# Reading a nanobody interface with a YdhG-like protein

The target is a YdhG-like domain-containing protein from Actinomycetota. The site in question is made mostly of strands and loops, mixing hydrophobic side chains with charged ones.

Target sequence: MRMDKQAAALRDVLAKIDEMPDHERAMAERIHVIVTENIPEVVPKLMYGMPAYALNGKVVCFFQAASKFKTRYSTFGFEEQATLDDGAMWPTSFALTEMTAEVADRITSLVRKAVS

Starting binder, a 118-residue nanobody: QVQLVESGGGLVQAGGSLRLSCAASGFTFSIKHMAWFRRAPGKEREFVAAISDLGVHTFYTDSVKGRFTISRDHAKNTVSLQMNSLRPEDTAVYYCATGVEDDDFDYWGQGTRVTVSA

Folding the sequences together gives this model.
Amino acid sequence: MRMDKQAAALRDVLAKIDEMPDHERAMAERIHVIVTENIPEVVPKLMYGMPAYALNGKVVCFFQAASKFKTRYSTFGFEEQATLDDGAMWPTSFALTEMTAEVADRITSLVRKAVS
Amino acid sequence: QVQLVESGGGLVQAGGSLRLSCAASGFTFSIKHMAWFRRAPGKEREFVAAISDLGVHTFYTDSVKGRFTISRDHAKNTVSLQMNSLRPEDTAVYYCATGVEDDDFDYWGQGTRVTVSA
Repeated sequence: MRMDKQAAALRDVLAKIDEMPDHERAMAERIHVIVTENIPEVVPKLMYGMPAYALNGKVVCFFQAASKFKTRYSTFGFEEQATLDDGAMWPTSFALTEMTAEVADRITSLVRKAVS
Repeated sequence: QVQLVESGGGLVQAGGSLRLSCAASGFTFSIKHMAWFRRAPGKEREFVAAISDLGVHTFYTDSVKGRFTISRDHAKNTVSLQMNSLRPEDTAVYYCATGVEDDDFDYWGQGTRVTVSA
């Protein structure tokens, strides 16, 4: 029963990603792979219609594709439980315009730190 | 007792503005997302806007982006929805909602009616 709900939630996330325009879809696909490979216990789900990745019922990070109104960028964001603490100030969301190898490496580092 | 109390609804002409407010009280746990939903006559309740527990992330349904602004005051446990450039299709009862988990809404207000005349 619980496995069926997680499988359905995953299918819904993948279907949402497949619907995205090509540019945003490529970014969302890469993020999905990065998050799921580096956090094996993560549960993908839709949050307000966007891909999100939860541990223990709390969202760690999410991807918000640019809207049909041509916003300048998509967003990769981290929620409160992500352990990105770095002194008195640290980022909690990032603007994405392109998924380069450097961006993917940086996201990988952030994702690993967010759950450490 | 857990309470969510909405205010600010009313009658307004198309193109006008309204500001909704929601006060949350009676919680013994940390509130996560706070959100606004709406129900138009004869329709299902639908998501409008949400704001994260720290207030740094906001989320909007496509039809209200650029027109509505959600904001939050943690000290008062309130959330507000500034609605500009209102259209007749925005006519609905607006509900404030929250829960103990992100985007899992267990607590709902009674709603406040917004009517936008042509």

Numbering runs sequentially along each chain and follows no antibody scheme. Every structure here is a model, and every verdict on binding is a prediction drawn from one, with nothing measured. Each round edits one binder residue in the incumbent, the best design so far.

## CDR3 and the edge of the site

Problem 1: Binder D102, in CDR3, lies near the like-charged target E79. Imagine a version differing only by D102->F. How would its affinity compare?

Solution: Its predicted affinity is lower than the incumbent's. The variant cannot be placed reliably, so its contacts are unknown. Removing a possible repulsion apparently does not make up for trading a small polar group for a bulky ring.

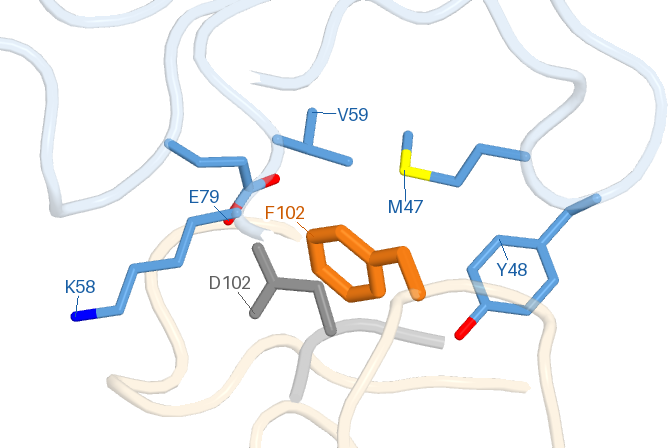
D102->F, with the old side chain gray, the new one orange, and target M47, Y48, K58, V59 and E79 blue. Here and below, any dashes link polar atoms that lie close in one sampled model; the discussion ignores those that don't recur across predictions.

Problem 2: Binder E101, also in CDR3, only grazes target G57. Is E101->R affinity-enhancing, affinity-reducing or neutral?

Solution: It is predicted to be about neutral, and the incumbent stays. Arginine finds no lasting partner on the target, and with so little contact here at this stage, reversing the charge probably matters little.

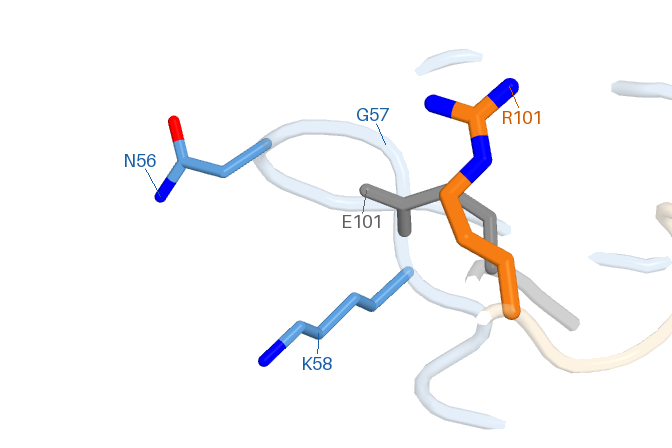
E101->R beside target N56, G57 and K58.

## CDR1 and CDR2 around the target's tyrosine and glutamates

Problem 3: Binder S52, in CDR2, brushes target E79. What is S52->Y likely to do to binding?

Solution: It is predicted to diminish binding greatly. No trustworthy arrangement of the complex emerges; perhaps tyrosine needs more room than this spot offers.

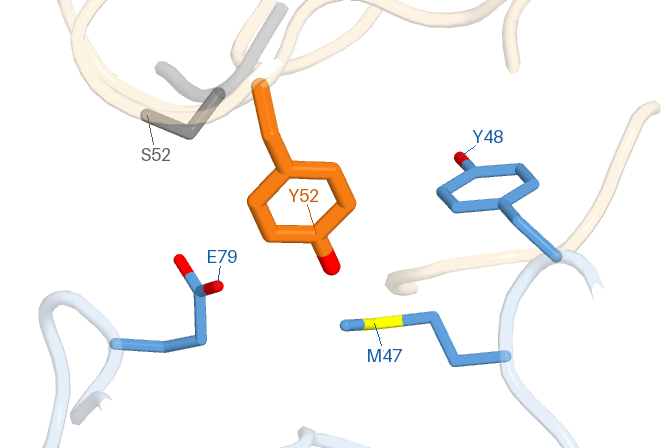
S52->Y with target M47, Y48 and E79.

Problem 4: Binder K32, in CDR1, sits close to another positive charge, target K58. Is complex formation favored or disfavored by K32->Y?

Solution: Disfavored, the model predicts. The variant's placement is uncertain, and the contacts do not explain why removing a like charge should hurt.

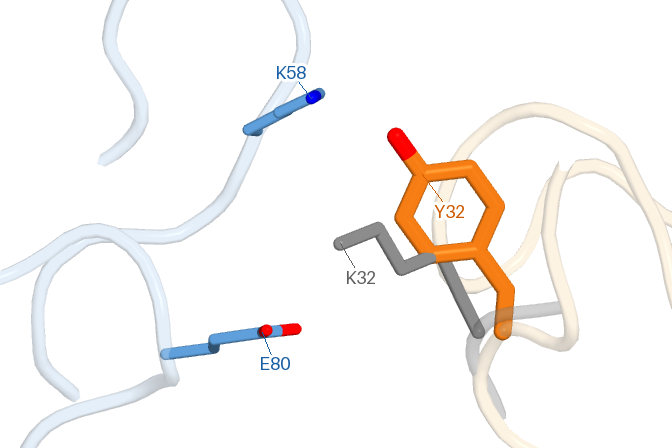
K32->Y laid onto the earlier design's pose, with target K58 and E80.

Problem 5: Binder H33, in CDR1, rests against target Y48 and hydrogen-bonds to it. Good or bad for binding: H33->V?

Solution: Bad, by prediction, with no dependable pose to inspect. Valine has neither a flat ring nor a side chain that can hydrogen-bond, so it probably gives up both holds on the tyrosine.

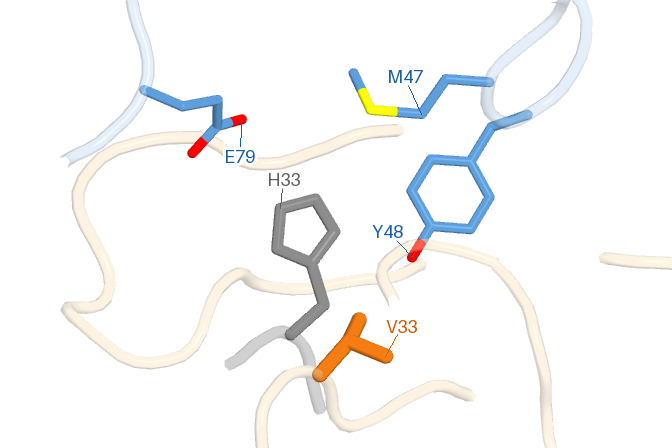
H33->V with target M47, Y48 and E79.

Problem 6: Binder A50, in CDR2, sets its methyl group against target Y48. How would a version differing only by A50->P compare in affinity?

Solution: Its computed affinity is far below the incumbent's, and the complex is poorly defined. Proline constrains the backbone and removes an amide hydrogen, which may distort the surface that receives the tyrosine.

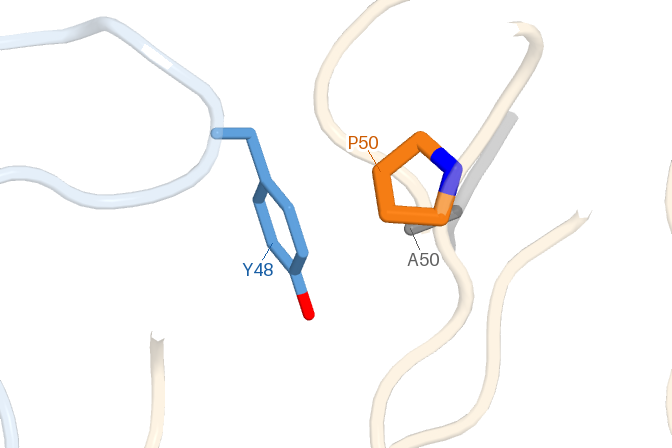
A50->P beside target Y48.

## CDR2 against the target's strands and loops

Problem 7: Binder H57, in CDR2, lies against target F62 and T92 and hydrogen-bonds to the latter's backbone. Would you class H57->N as affinity-enhancing, affinity-reducing or neutral?

Solution: Affinity-enhancing in the model, so this variant becomes the incumbent. Asparagine keeps the contact with target F62 and exchanges target T92 for hydrogen bonds to the target's F78 backbone and E79. Its compact amide can both donate and accept hydrogen bonds, and seems to suit these partners better than a ring does.

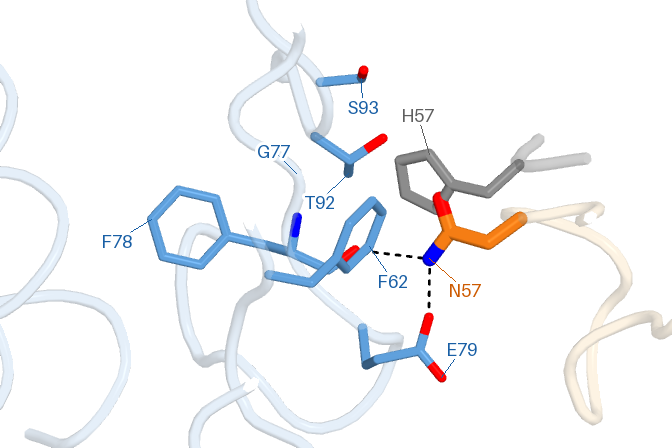
H57->N among target F62, F78, E79 and T92.

Problem 8: Binder A50 still meets target Y48. What is A50->F likely to do to binding?

Solution: A large loss is predicted, and the variant has no convincing pose. Two aromatic rings can stack well, but the target's tyrosine probably already fills the space that phenylalanine would need.

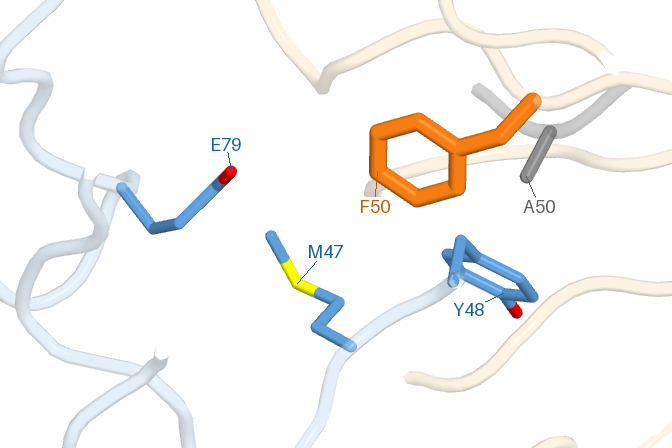
A50->F with target M47, Y48 and E79.

Problem 9: Binder N57 touches target F62 and hydrogen-bonds to the target's F78 backbone and E79. Does N57->S favor or disfavor complex formation?

Solution: It strongly disfavors the modeled complex, leaving the new contacts unclear. Serine is polar too, but is probably too short to span the same partners.

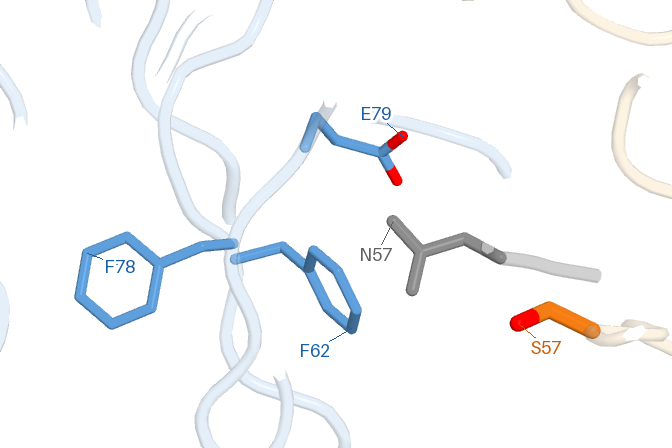
N57->S with target F62, F78 and E79.

Problem 10: In the present incumbent, binder S52 hydrogen-bonds to target E80. Is S52->R good or bad for binding?

Solution: It is predicted to be very bad, and no reliable docking results. Arginine complements the nearby glutamates in charge, yet it fares as tyrosine does in round 3, suggesting that this position needs a small side chain.

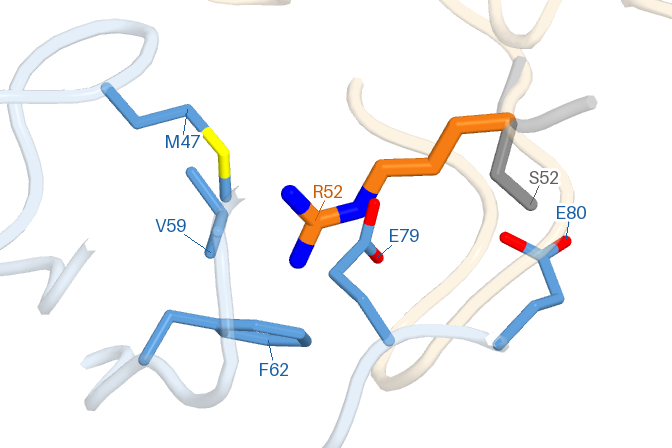
S52->R laid onto the earlier design's pose, with target M47, V59, F62, E79 and E80.

Problem 11: Binder V56, in CDR2, nestles against target E80 and T92, and its backbone hydrogen-bonds to that glutamate. With V56->K as the only edit, how would affinity compare?

Solution: Predicted affinity is lower. Lysine merely skims both target residues. Valine's short, branched shape likely gives a snug fit that a flexible chain cannot replace, even with an attractive charge.

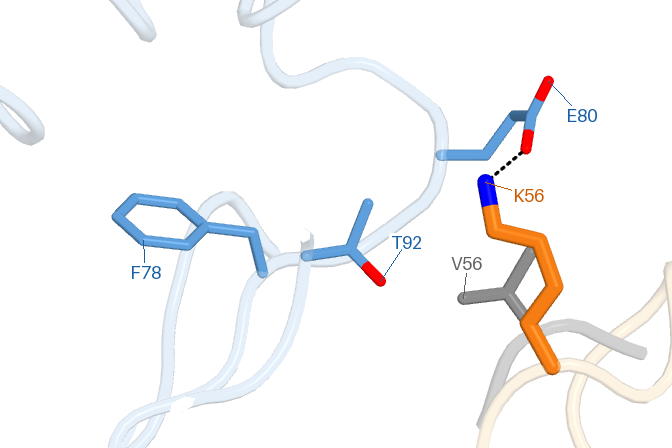
V56->K beside target F78, E80 and T92.

Problem 12: Binder N57 remains in contact with target F62, F78 and E79. Is N57->K affinity-enhancing, affinity-reducing or neutral?

Solution: Sharply affinity-reducing, as computed, with the binder's position left in doubt. Lysine could in principle pair with the glutamate, but it is long and cannot accept hydrogen bonds. With histidine and serine also ranking below asparagine, the amide's reach and geometry appear to be what counts.

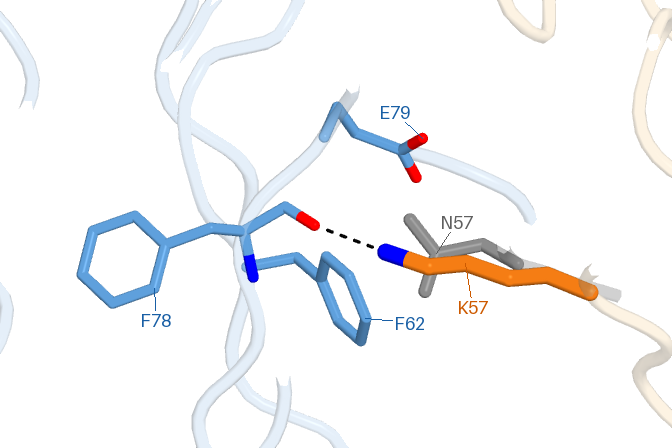
N57->K with target F62, F78 and E79.

## CDR3 and the patch around the target's tyrosine

Problem 13: Binder D103, in CDR3, forms a salt bridge with target K45 and leans on target M47 and Y48. What is D103->G likely to do to binding?

Solution: It is predicted to enhance binding, and it joins H57->N in the incumbent. Glycine keeps only a faint touch on target M47 and Y48. However, binder E101 takes over the salt bridge to target K45, binder H33 reaches target M47, and binder N57 settles against target E79. Dropping the side chain may free the loop and let other residues seat more closely.

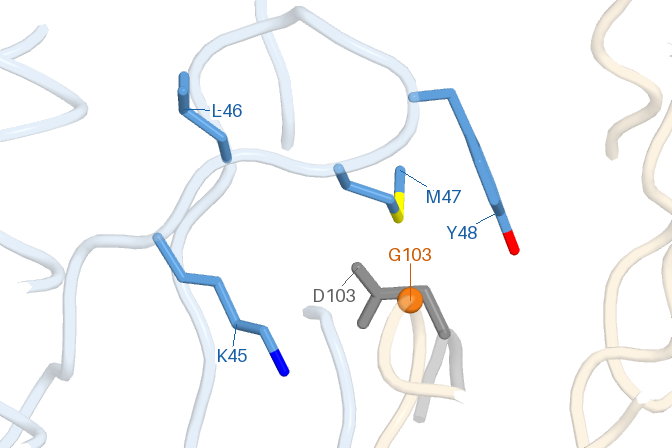
D103->G with target K45, L46, M47 and Y48.

Problem 14: Binder D102 now hydrogen-bonds through its backbone to target K45 and the target's G57 backbone. It also lies against target K58 and V59 and hydrogen-bonds to the latter's backbone, while staying near target E79. Is complex formation favored or disfavored by D102->N?

Solution: Heavily disfavored in the prediction, which yields no settled pose. Asparagine is nearly the same size, so the carboxylate itself seems important, perhaps as a hydrogen-bond acceptor close to the target's lysines.

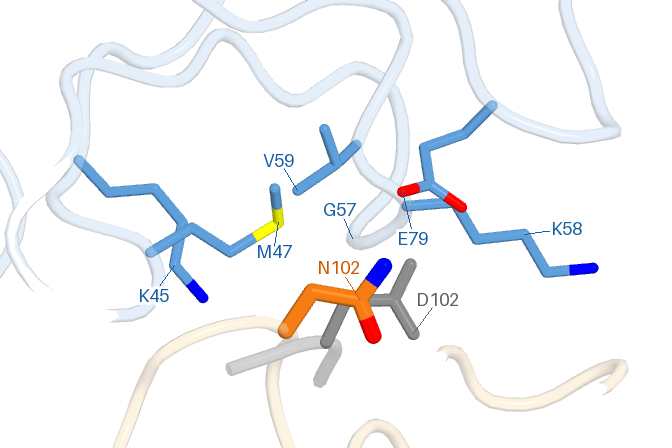
D102->N among target K45, G57, K58, V59 and E79.

Problem 15: Back in CDR2, binder A50 continues to touch target Y48. Good or bad for binding: A50->S?

Solution: Very bad, according to the model, which cannot place the variant with confidence. Even an added hydroxyl may be costly to bury here. Taken with proline and phenylalanine, this suggests a need for a tiny nonpolar side chain on an undistorted backbone.

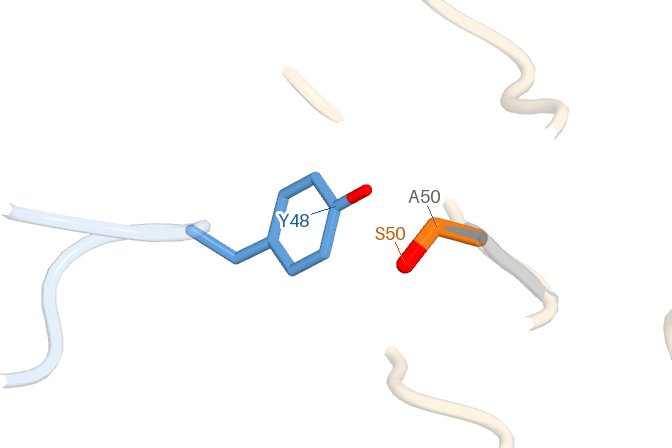
A50->S laid onto the earlier design's pose, beside target Y48.

Problem 16: Binder D102 retains its contacts with target K45, G57, K58 and V59. Imagine the incumbent with D102->E. How would its affinity compare?

Solution: Expected affinity is far lower, and the new contacts cannot be read reliably. The charge survives, but the extra methylene may push it out of register with the target backbone. Phenylalanine, asparagine and glutamate together imply that both length and charge matter.

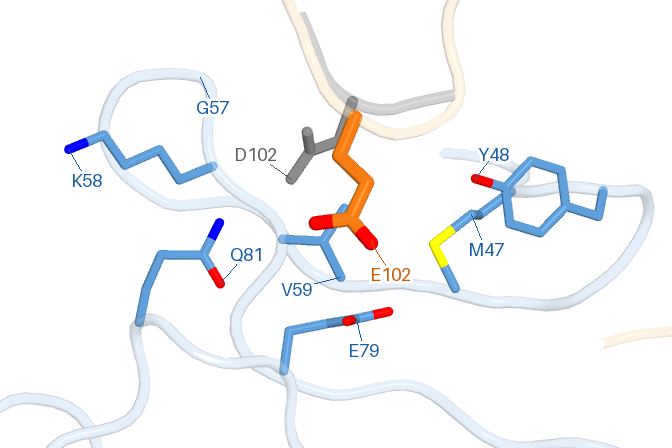
D102->E among target G57, K58, V59, E79 and Q81.

## CDR1 and the target's K58

Problem 17: Binder I31, in CDR1, makes only glancing contact with target K58. Does I31->S count as affinity-enhancing, affinity-reducing or neutral?

Solution: Strongly affinity-enhancing, by prediction, and the edit is carried forward. The backbone of binder S31 hydrogen-bonds to target K58. Elsewhere, binder D53 comes to rest against target E80, while binder N57 loses its close packing with target E79. Because the new bond uses the backbone, the benefit may come from shedding a bulky hydrophobic group and letting the loop approach.

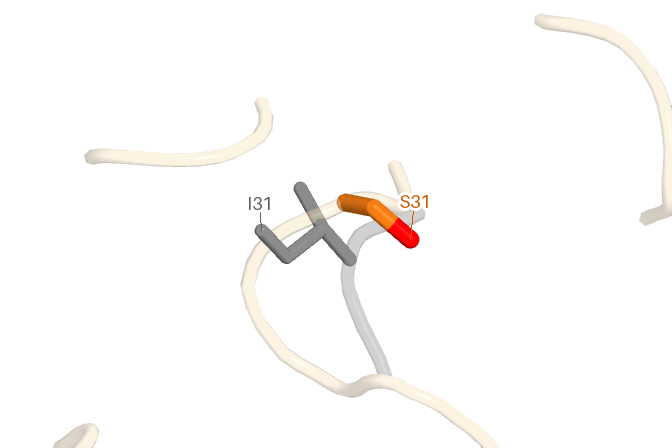
I31->S, with no target residue close enough to be drawn.

Problem 18: Binder K32 now scarcely reaches target K58. What is K32->D likely to do to binding?

Solution: It is predicted to diminish binding severely. Aspartate does lie against target K58 and forms a salt bridge with it, but that lysine loses its hydrogen bond to binder S31 and its salt bridge to binder D53. The new pair may displace better ones. Since tyrosine also loses here, the binder's lysine may help keep the surrounding loops arranged.

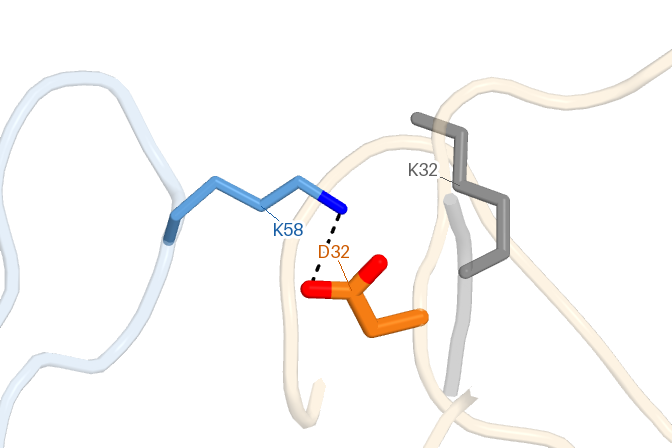
K32->D beside target K58.

## The whole interface

The best design overall is the incumbent from round 17, H57->N/D103->G/I31->S. It is predicted to bind far better than the start, and its interface is modeled with confidence.

Final sequence: QVQLVESGGGLVQAGGSLRLSCAASGFTFSSKHMAWFRRAPGKEREFVAAISDLGVNTFYTDSVKGRFTISRDHAKNTVSLQMNSLRPEDTAVYYCATGVEDGDFDYWGQGTRVTVSA

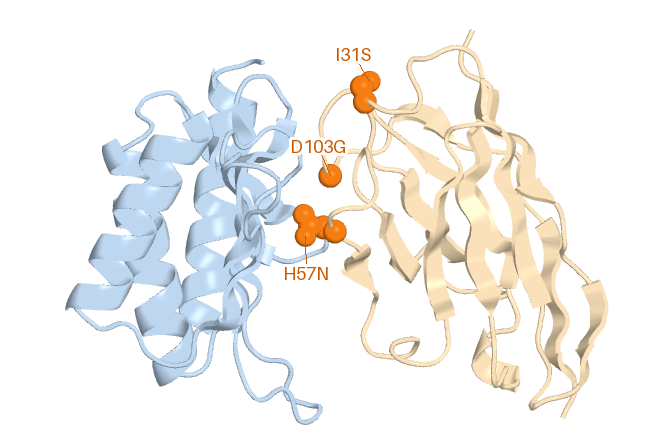
The final complex, with the target pale blue, the binder pale orange and the changes H57->N/D103->G/I31->S as orange spheres.

The predictions favor a binder that surrounds target Y48 with the rings of its own H33, F47, F59 and F105 and the small methyl of its A50. Binder F59 extends this patch to target M47, M50 and F62.

In CDR2, they favor a small serine at 52, a compact valine at 56 and asparagine at 57. Binder S52 and the backbone from D53 through V56 hydrogen-bond to target E80, while binder N57 links to target F78 and E79.

Around the target's lysines, they favor well-placed acids: binder D53 and D102 pair with target K58, binder E101 with target K45, and binder D104 with target K5 and K45. Serine at binder position 31 and glycine at 103 seem to let this network form, and lysine is preferred at 32.

The predictions argue against bulk at binder positions 50 and 52, against losing the ring at 33, and against even conservative replacements of binder A50, N57 or D102. They also discourage adding a charge merely because an opposite one lies nearby, since each such edit at binder positions 32, 52, 56 and 57 lowers predicted binding.